Nanobody variants against a C40 family peptidase from Nonomuraea maritima

The target sequence is: MARAAVEMIGVPYSWGGGGVRGPGFGIGKGARTWGFDCSGLAEYAWARAGAEIGTTTHEQWRSGVRVPKEHVQPGDLVFYDSNPKSRGPEHVGIALDTARIVHAPHTGEVVRIEALERRTLMGVVRPTGRATDLTRG

The starting nanobody, numbered sequentially rather than by an antibody scheme, is: EVQLQASGGGLVQAGGSLRLSCAASRSISDFRYTGWYRQAPGKQRELVASIKSNGFTYYPDSVKGRFAISRDNAENTVYLQMNSLKPEDTAVYYCNTLTRSLEEFWGQGTQVTVSS

In silico complex, binder last:
Amino acid sequence: MARAAVEMIGVPYSWGGGGVRGPGFGIGKGARTWGFDCSGLAEYAWARAGAEIGTTTHEQWRSGVRVPKEHVQPGDLVFYDSNPKSRGPEHVGIALDTARIVHAPHTGEVVRIEALERRTLMGVVRPTGRATDLTRG
Amino acid sequence: EVQLQASGGGLVQAGGSLRLSCAASRSISDFRYTGWYRQAPGKQRELVASIKSNGFTYYPDSVKGRFAISRDNAENTVYLQMNSLKPEDTAVYYCNTLTRSLEEFWGQGTQVTVSS
Repeated sequence: MARAAVEMIGVPYSWGGGGVRGPGFGIGKGARTWGFDCSGLAEYAWARAGAEIGTTTHEQWRSGVRVPKEHVQPGDLVFYDSNPKSRGPEHVGIALDTARIVHAPHTGEVVRIEALERRTLMGVVRPTGRATDLTRG
Repeated sequence: EVQLQASGGGLVQAGGSLRLSCAASRSISDFRYTGWYRQAPGKQRELVASIKSNGFTYYPDSVKGRFAISRDNAENTVYLQMNSLKPEDTAVYYCNTLTRSLEEFWGQGTQVTVSS
């Protein structure tokens, strides 16, 4: 998970972009950018490890067990909520260690490493999903 | 340890051009990523160009078509060519790199001032 996300460092942020198969064109502002949004990068990283975690931050928030910040391991999903009146997280990153994440931050940036700890930190989830068998046809 | 030296800034009239250089203390082939960022007073630092080890480049819309990033492995230098400069491009420009071992290094800034 974490290694797959690290390999994507430098790939542009694309609103609505990317997923299980890698970077992709997004929508709106992302329509002409081949890249990832935050949840698309997380989905890609965990698909490379054989897990299905969902396509949105809300789905990914529910993809596994809560992890105390002190027990974060590489690959854990780290969620942020900058608007406490809204339901659920607005951003997700992939932990490298207890101090750093790799994420697709916003339009105009690229996948990069940043600090895990922020005022908006909502929580950490370790996915428990299973690999999806892709049916032919 | 990597040291980055950014240079080439200065005062230029609107519509003019400058080329910034980011000279590295070791081989730039060790860099997974090199980026140029800028920061104007009172604003957040923003990416203006990046190049990955495989040669892929990225530019945000604010500079796309006007700025070009390139590298010269023999000189261990990454360049930012800035054309059609506008007063809004006035900022301190920084280069940064991420090594293959995931260590991030920043150069000192070089001032670019674009007069109207």

All the structures and binding outcomes here come from computation, and none has been measured.

1. In the starting design, our first reference, Leu102 of CDR3 rests against the target's Val6 and Ile113, and its backbone hydrogen-bonds to the target's Arg100. What does L102F do to the predicted strength of the complex? It weakens it greatly. The variant has no reliable pose, so we cannot read its contacts. Phenylalanine is hydrophobic too, but its flat ring may fit poorly where a branched side chain sat.

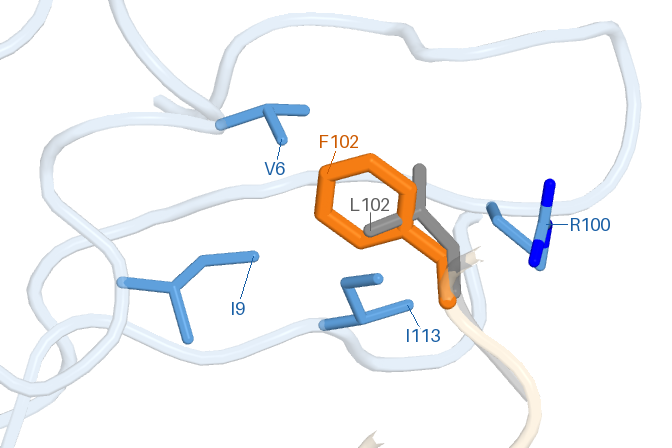
L102F laid onto the reference pose near target Val6, Ile9, Arg100 and Ile113, with the old side chain gray, the new one orange and the target's residues blue. Here and below, any dashes link polar atoms that lie close in one sampled model; some don't hold up in repeat predictions, and the text doesn't count them.

2. Stay with Leu102 and its contacts to the target's Val6, Ile113 and Arg100. How does L102W affect recognition of the target? Predicted recognition suffers badly, and again the binder cannot be placed with confidence. Tryptophan is larger still, which suggests that this site needs a particular shape and that extra hydrophobic surface is no substitute.

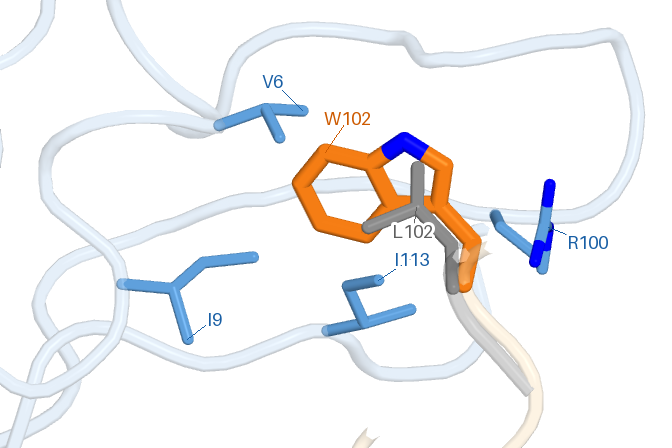
L102W laid onto the reference pose, with target Val6, Ile9, Arg100 and Ile113.

3. Asn54 in CDR2 makes no lasting contact with the target. What is your verdict on N54D: tighter, looser or the same binding? Tighter, by prediction, and this variant becomes the reference. Asp54 makes no lasting contact either, so the contacts do not explain the gain. The negative charge might act at a distance or help the loop hold its shape, but that is conjecture.

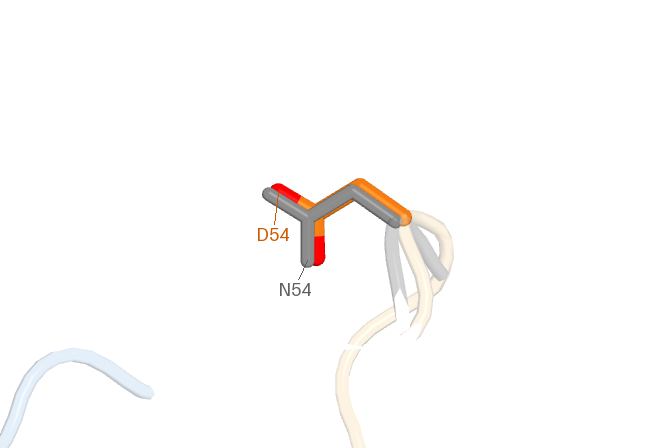
N54D, with no target residue close enough to be drawn.

4. Phe56, also in CDR2, lies against the target's Pro12. What does F56T do to the strength of the complex? Nothing notable is predicted, and the reference stays. Thr56 has no steady hold on the target, and the binder's Lys52 loses its hydrogen bond to the backbone of target Ile9. Aromatic rings often pair well with proline, yet this pairing seems dispensable.

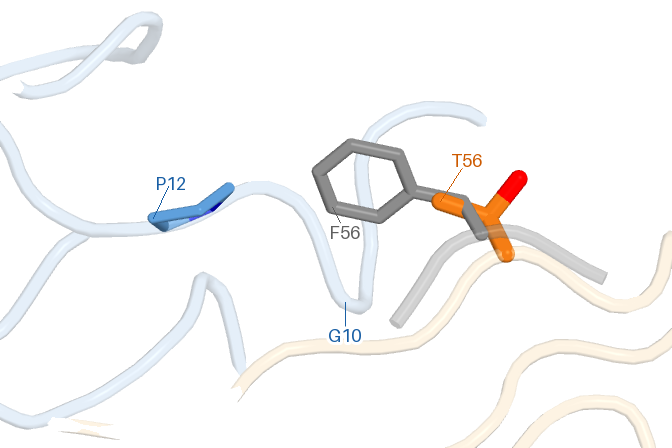
F56T beside target Gly10 and Pro12.

5. Suppose the side chain that touches target Pro12 is removed altogether. How does F56G affect recognition? In the model it looks essentially the same, so we keep Phe56. Glycine makes no steady contact, and the bond from binder Lys52 to target Ile9 again disappears. Apparently neither interaction is essential.

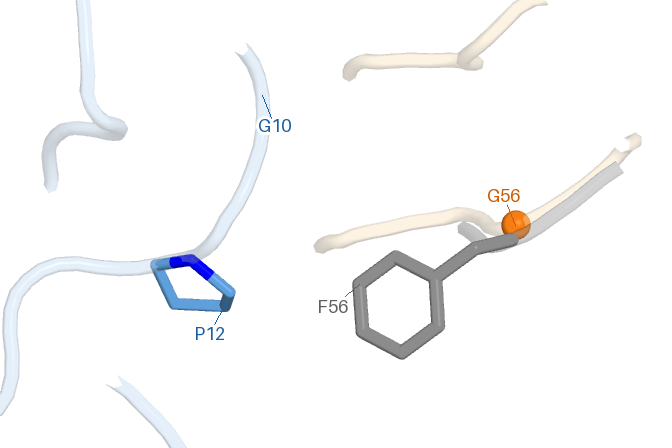
F56G with target Gly10 and Pro12.

6. Nearby in CDR2, Tyr58 spans the target's Pro12, Gly108 and Val110. Is binding with Y58D tighter, looser or the same? It is predicted to be far looser, and no dependable pose emerges. A short, charged aspartate probably cannot cover the largely nonpolar loop surface that the ring covered, and it is costly to take out of water.

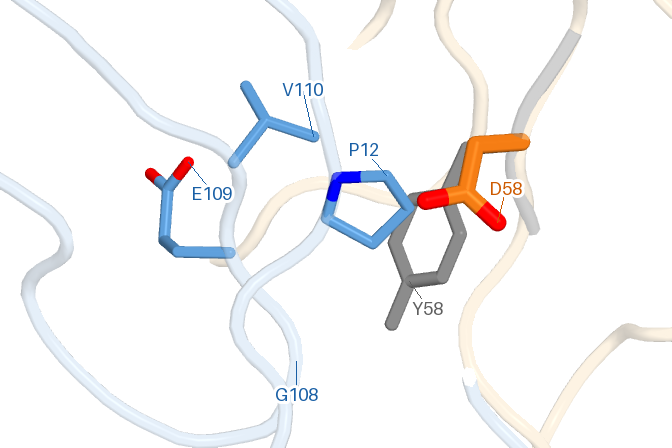
Y58D laid onto the reference pose, near target Pro12, Gly108, Glu109 and Val110.

7. Ser50 of CDR2 only grazes the target's Val110. What does S50I do to the strength of the complex? It weakens it sharply in the prediction. Ile50 does settle against Val110, but the binder's Tyr33 leaves target Gly10 and Val110 for Ile9, and the binder's Leu98 loses target Ile113. The added bulk probably displaces neighbours that were already well placed, so one new contact comes at the expense of others.

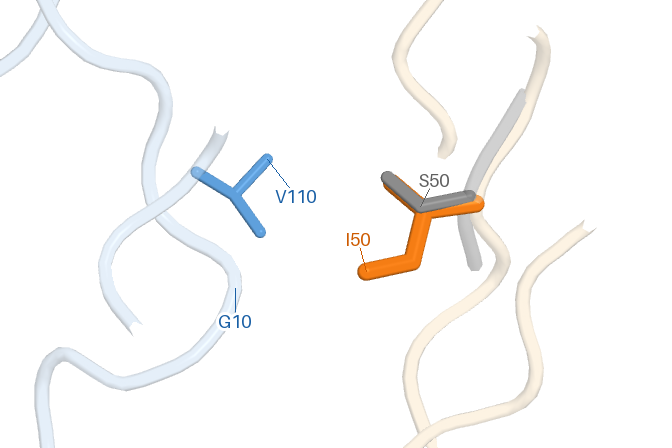
S50I next to target Gly10 and Val110.

8. Return to Tyr58, lying across the target's Pro12, Gly108 and Val110. How does Y58K affect recognition? Computed recognition suffers severely, with no trustworthy pose to inspect. Lysine is long and positive where aspartate was short and negative, and both fare badly. The likely common cause is the loss of tyrosine's broad ring.

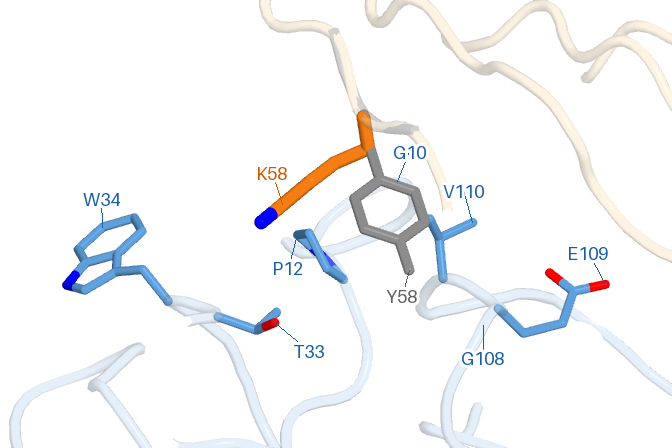
Y58K laid onto the reference pose, with target residues including Pro12, Gly108, Glu109 and Val110.

9. Phe56 still rests on the target's Pro12 in the reference. What is your verdict on F56H: tighter, looser or the same? Looser, according to the model. His56 keeps no steady contact, and binder Lys52 loses its bond to the backbone of target Ile9. Threonine and glycine gave up the same interactions without a notable cost, so the contacts leave this decline unexplained.

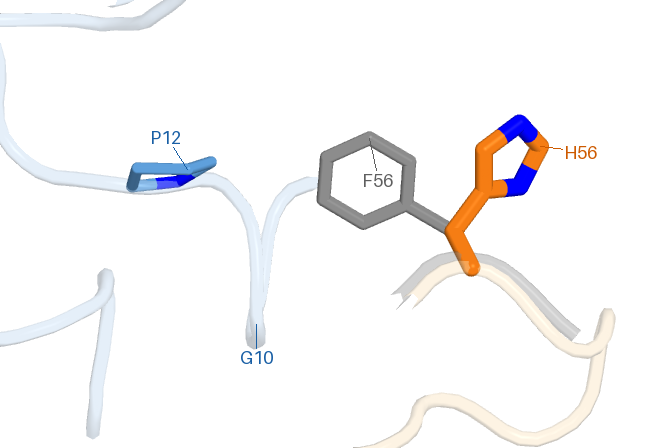
F56H close to target Gly10 and Pro12.

10. Now exchange that same ring on target Pro12 for a long, positive side chain. What does F56R do to the strength of the complex? It is predicted to weaken it. Arg56 finds no steady partner, although this time the binder's Lys52 keeps its hydrogen bond. Since the ring can be spared, the cost may come from arginine itself, perhaps from its charge near Lys52.

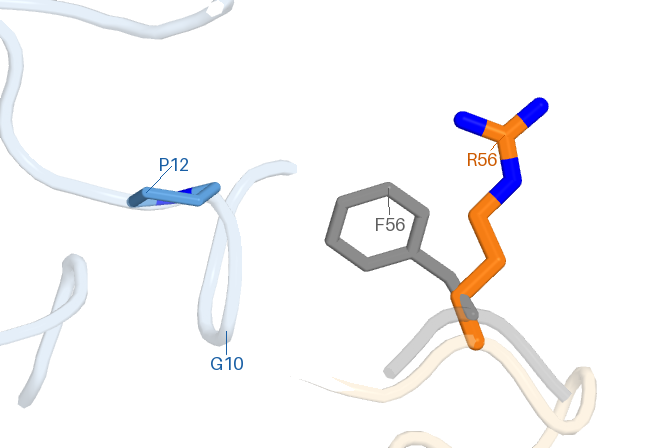
F56R with target Gly10 and Pro12.

11. Tyr33 in CDR1 lies against the target's Gly10 and Val110. How does Y33W affect recognition? Predicted recognition improves, and this variant, carrying N54D+Y33W, becomes the reference. Trp33 touches the same two residues. Glycine has no side chain and leaves its backbone open to a flat ring, so the wider indole plausibly covers this patch more fully.

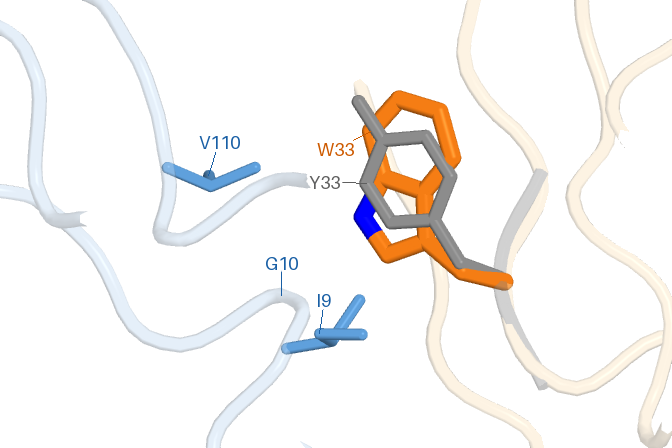
Y33W among target Ile9, Gly10 and Val110.

12. With Trp33 in place, Phe56 still contacts the target's Pro12. Is binding with F56R tighter, looser or the same on this background? Far looser, the model says. Arg56 again has no steady partner. Now the binder's Arg32 also loses its contact with target Ile9, and Lys52 loses its bond to that residue's backbone. These further losses may add to the penalty, though the Lys52 bond alone is unlikely to account for it.

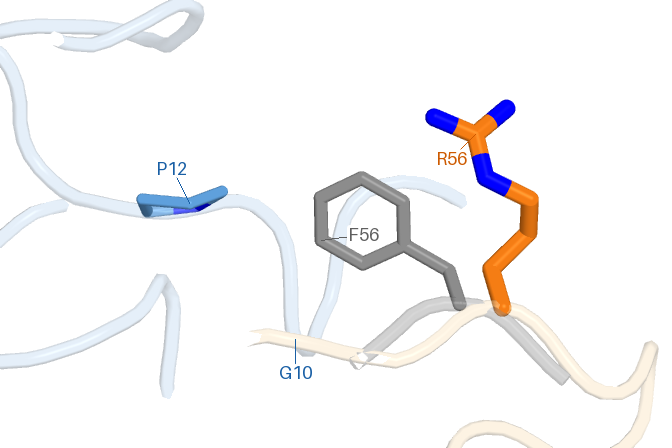
F56R in the Trp33 design, with target Gly10 and Pro12.

13. Consider a negative charge in place of the Phe56 ring that meets target Pro12. What does F56E do to the strength of the complex? Nothing notable in the prediction, and the reference is unchanged. Glu56 makes no steady contact, binder Trp33 loses target Gly10, and binder Lys52 loses its bond to target Ile9. The contrast with arginine suggests that this position tolerates negative charge better than positive, although charge does not readily explain the result for histidine, which is usually neutral.

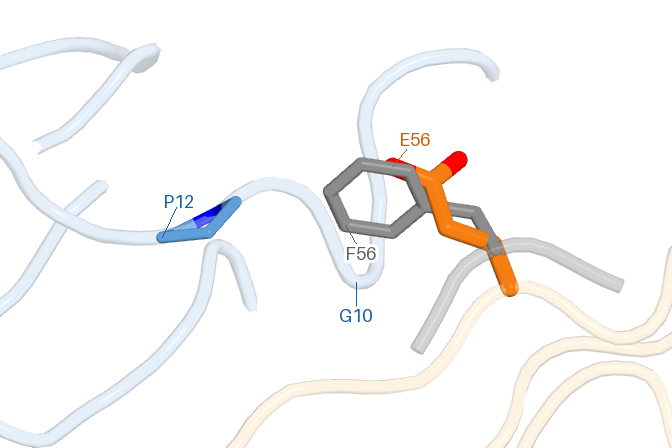
F56E near target Gly10 and Pro12.

14. In CDR3, Glu104 forms a salt bridge with the target's Arg112. How does E104Y affect recognition? It improves in the model, and the reference now carries N54D+Y33W+E104Y. Tyr104 lies against target Arg112 and Ile113 and hydrogen-bonds to the backbone of Ile113. Elsewhere, binder Arg32 loses target Ile9 and binder Leu98 loses target Ile113. A surface salt bridge competes with water, so a ring that both covers this strand and bonds to its backbone may well be worth more.

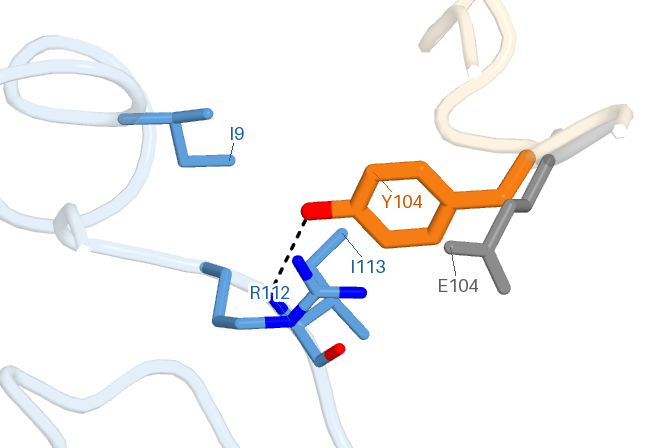
E104Y with target Ile9, Arg112 and Ile113.

15. In this reference, Tyr58 contacts the target's Pro12 and Val110. What is your verdict on Y58T: tighter, looser or the same? Much looser, by prediction. Thr58 still touches Pro12 and gains a hydrogen bond to the backbone of target Gly10, but it no longer reaches Val110. The binder shifts, and its Tyr104 comes off target Arg112. Even an uncharged replacement fares badly, which supports the idea that the ring seats the binder across two target loops.

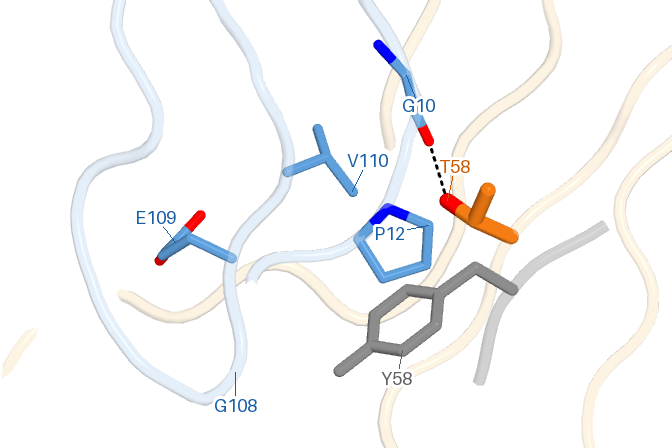
Y58T with target Gly10, Pro12, Gly108, Glu109 and Val110.

16. The binder's Tyr104 rests on target Arg112 and Ile113 and hydrogen-bonds to the Ile113 backbone. What does Y104F do to the strength of the complex? It is predicted to weaken it greatly, and the pose becomes uncertain. Phenylalanine lacks only the hydroxyl, so that group, presumably through the backbone hydrogen bond, appears central to tyrosine's advantage.

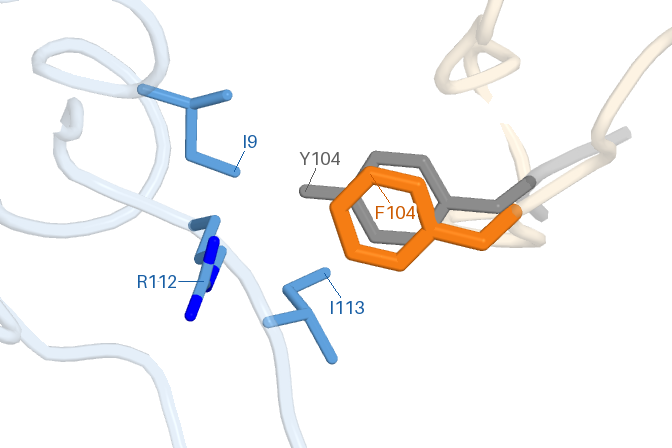
Y104F beside target Ile9, Arg112 and Ile113.

17. Leu102 still touches the target's Val6 and Ile113, with its backbone bonded to target Arg100. How does L102M affect recognition? Modelled recognition suffers badly. Met102 keeps both hydrophobic contacts, but the pose moves and the bond to Arg100 is gone. Taken with the aromatic variants, this suggests that leucine's compact, branched shape holds the loop in position in a way that neither a ring nor a flexible chain does.

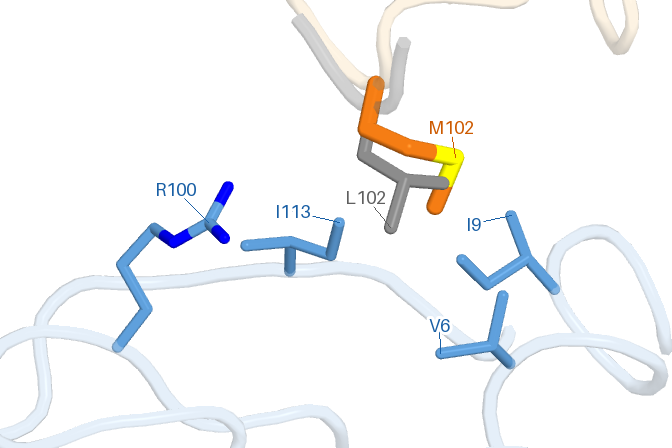
L102M among target Val6, Ile9, Arg100 and Ile113.

The best design overall carries Y33W+N54D+E104Y. It has a confidently modelled interface and is predicted to bind far better than the start.

Its sequence is: EVQLQASGGGLVQAGGSLRLSCAASRSISDFRWTGWYRQAPGKQRELVASIKSDGFTYYPDSVKGRFAISRDNAENTVYLQMNSLKPEDTAVYYCNTLTRSLEYFWGQGTQVTVSS

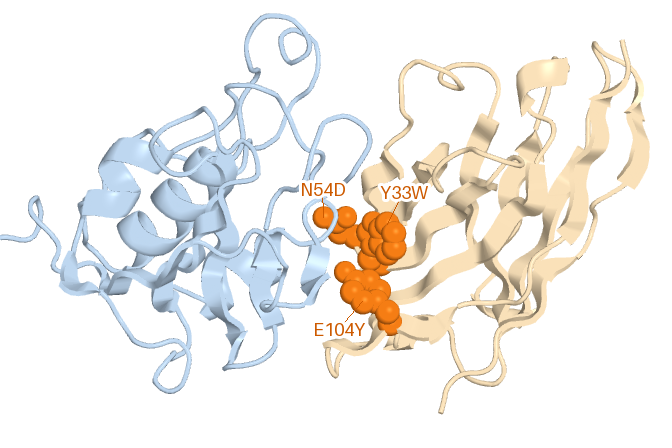
The whole final complex, with the target pale blue, the binder pale orange and the side chains that differ from the start as orange spheres.

So what does this target want from a binder? Over its loops, the predictions favor broad aromatic side chains: tryptophan at binder position 33 on target Gly10 and Val110, and tyrosine at 58 across target Pro12 and Val110. Where the target's helix and strands meet the binder, they favor leucine at 102, touching Val6 and Ile113 with its backbone bonded to Arg100. At 104 they favor tyrosine, hydroxyl included, against target Arg112 and Ile113, even at the price of a salt bridge.

Other binder residues complete the modelled interface but were not varied. Framework Tyr37 hydrogen-bonds to target Glu109 and Arg112, Leu47 rests on Glu109 and Val110, Lys52 meets Ile9 and Gly10, and Leu98 touches Ile9. Away from the contacts, the predictions prefer aspartate to asparagine at 54, for reasons that remain unclear.

Binder position 56 is more forgiving, with phenylalanine, threonine, glycine and glutamate predicted to do about equally well, though arginine and histidine are disfavored. The predictions also argue against enlarging Ser50 to isoleucine, putting a charged or small residue at 58, removing the hydroxyl at 104, and exchanging Leu102 for an aromatic residue or methionine.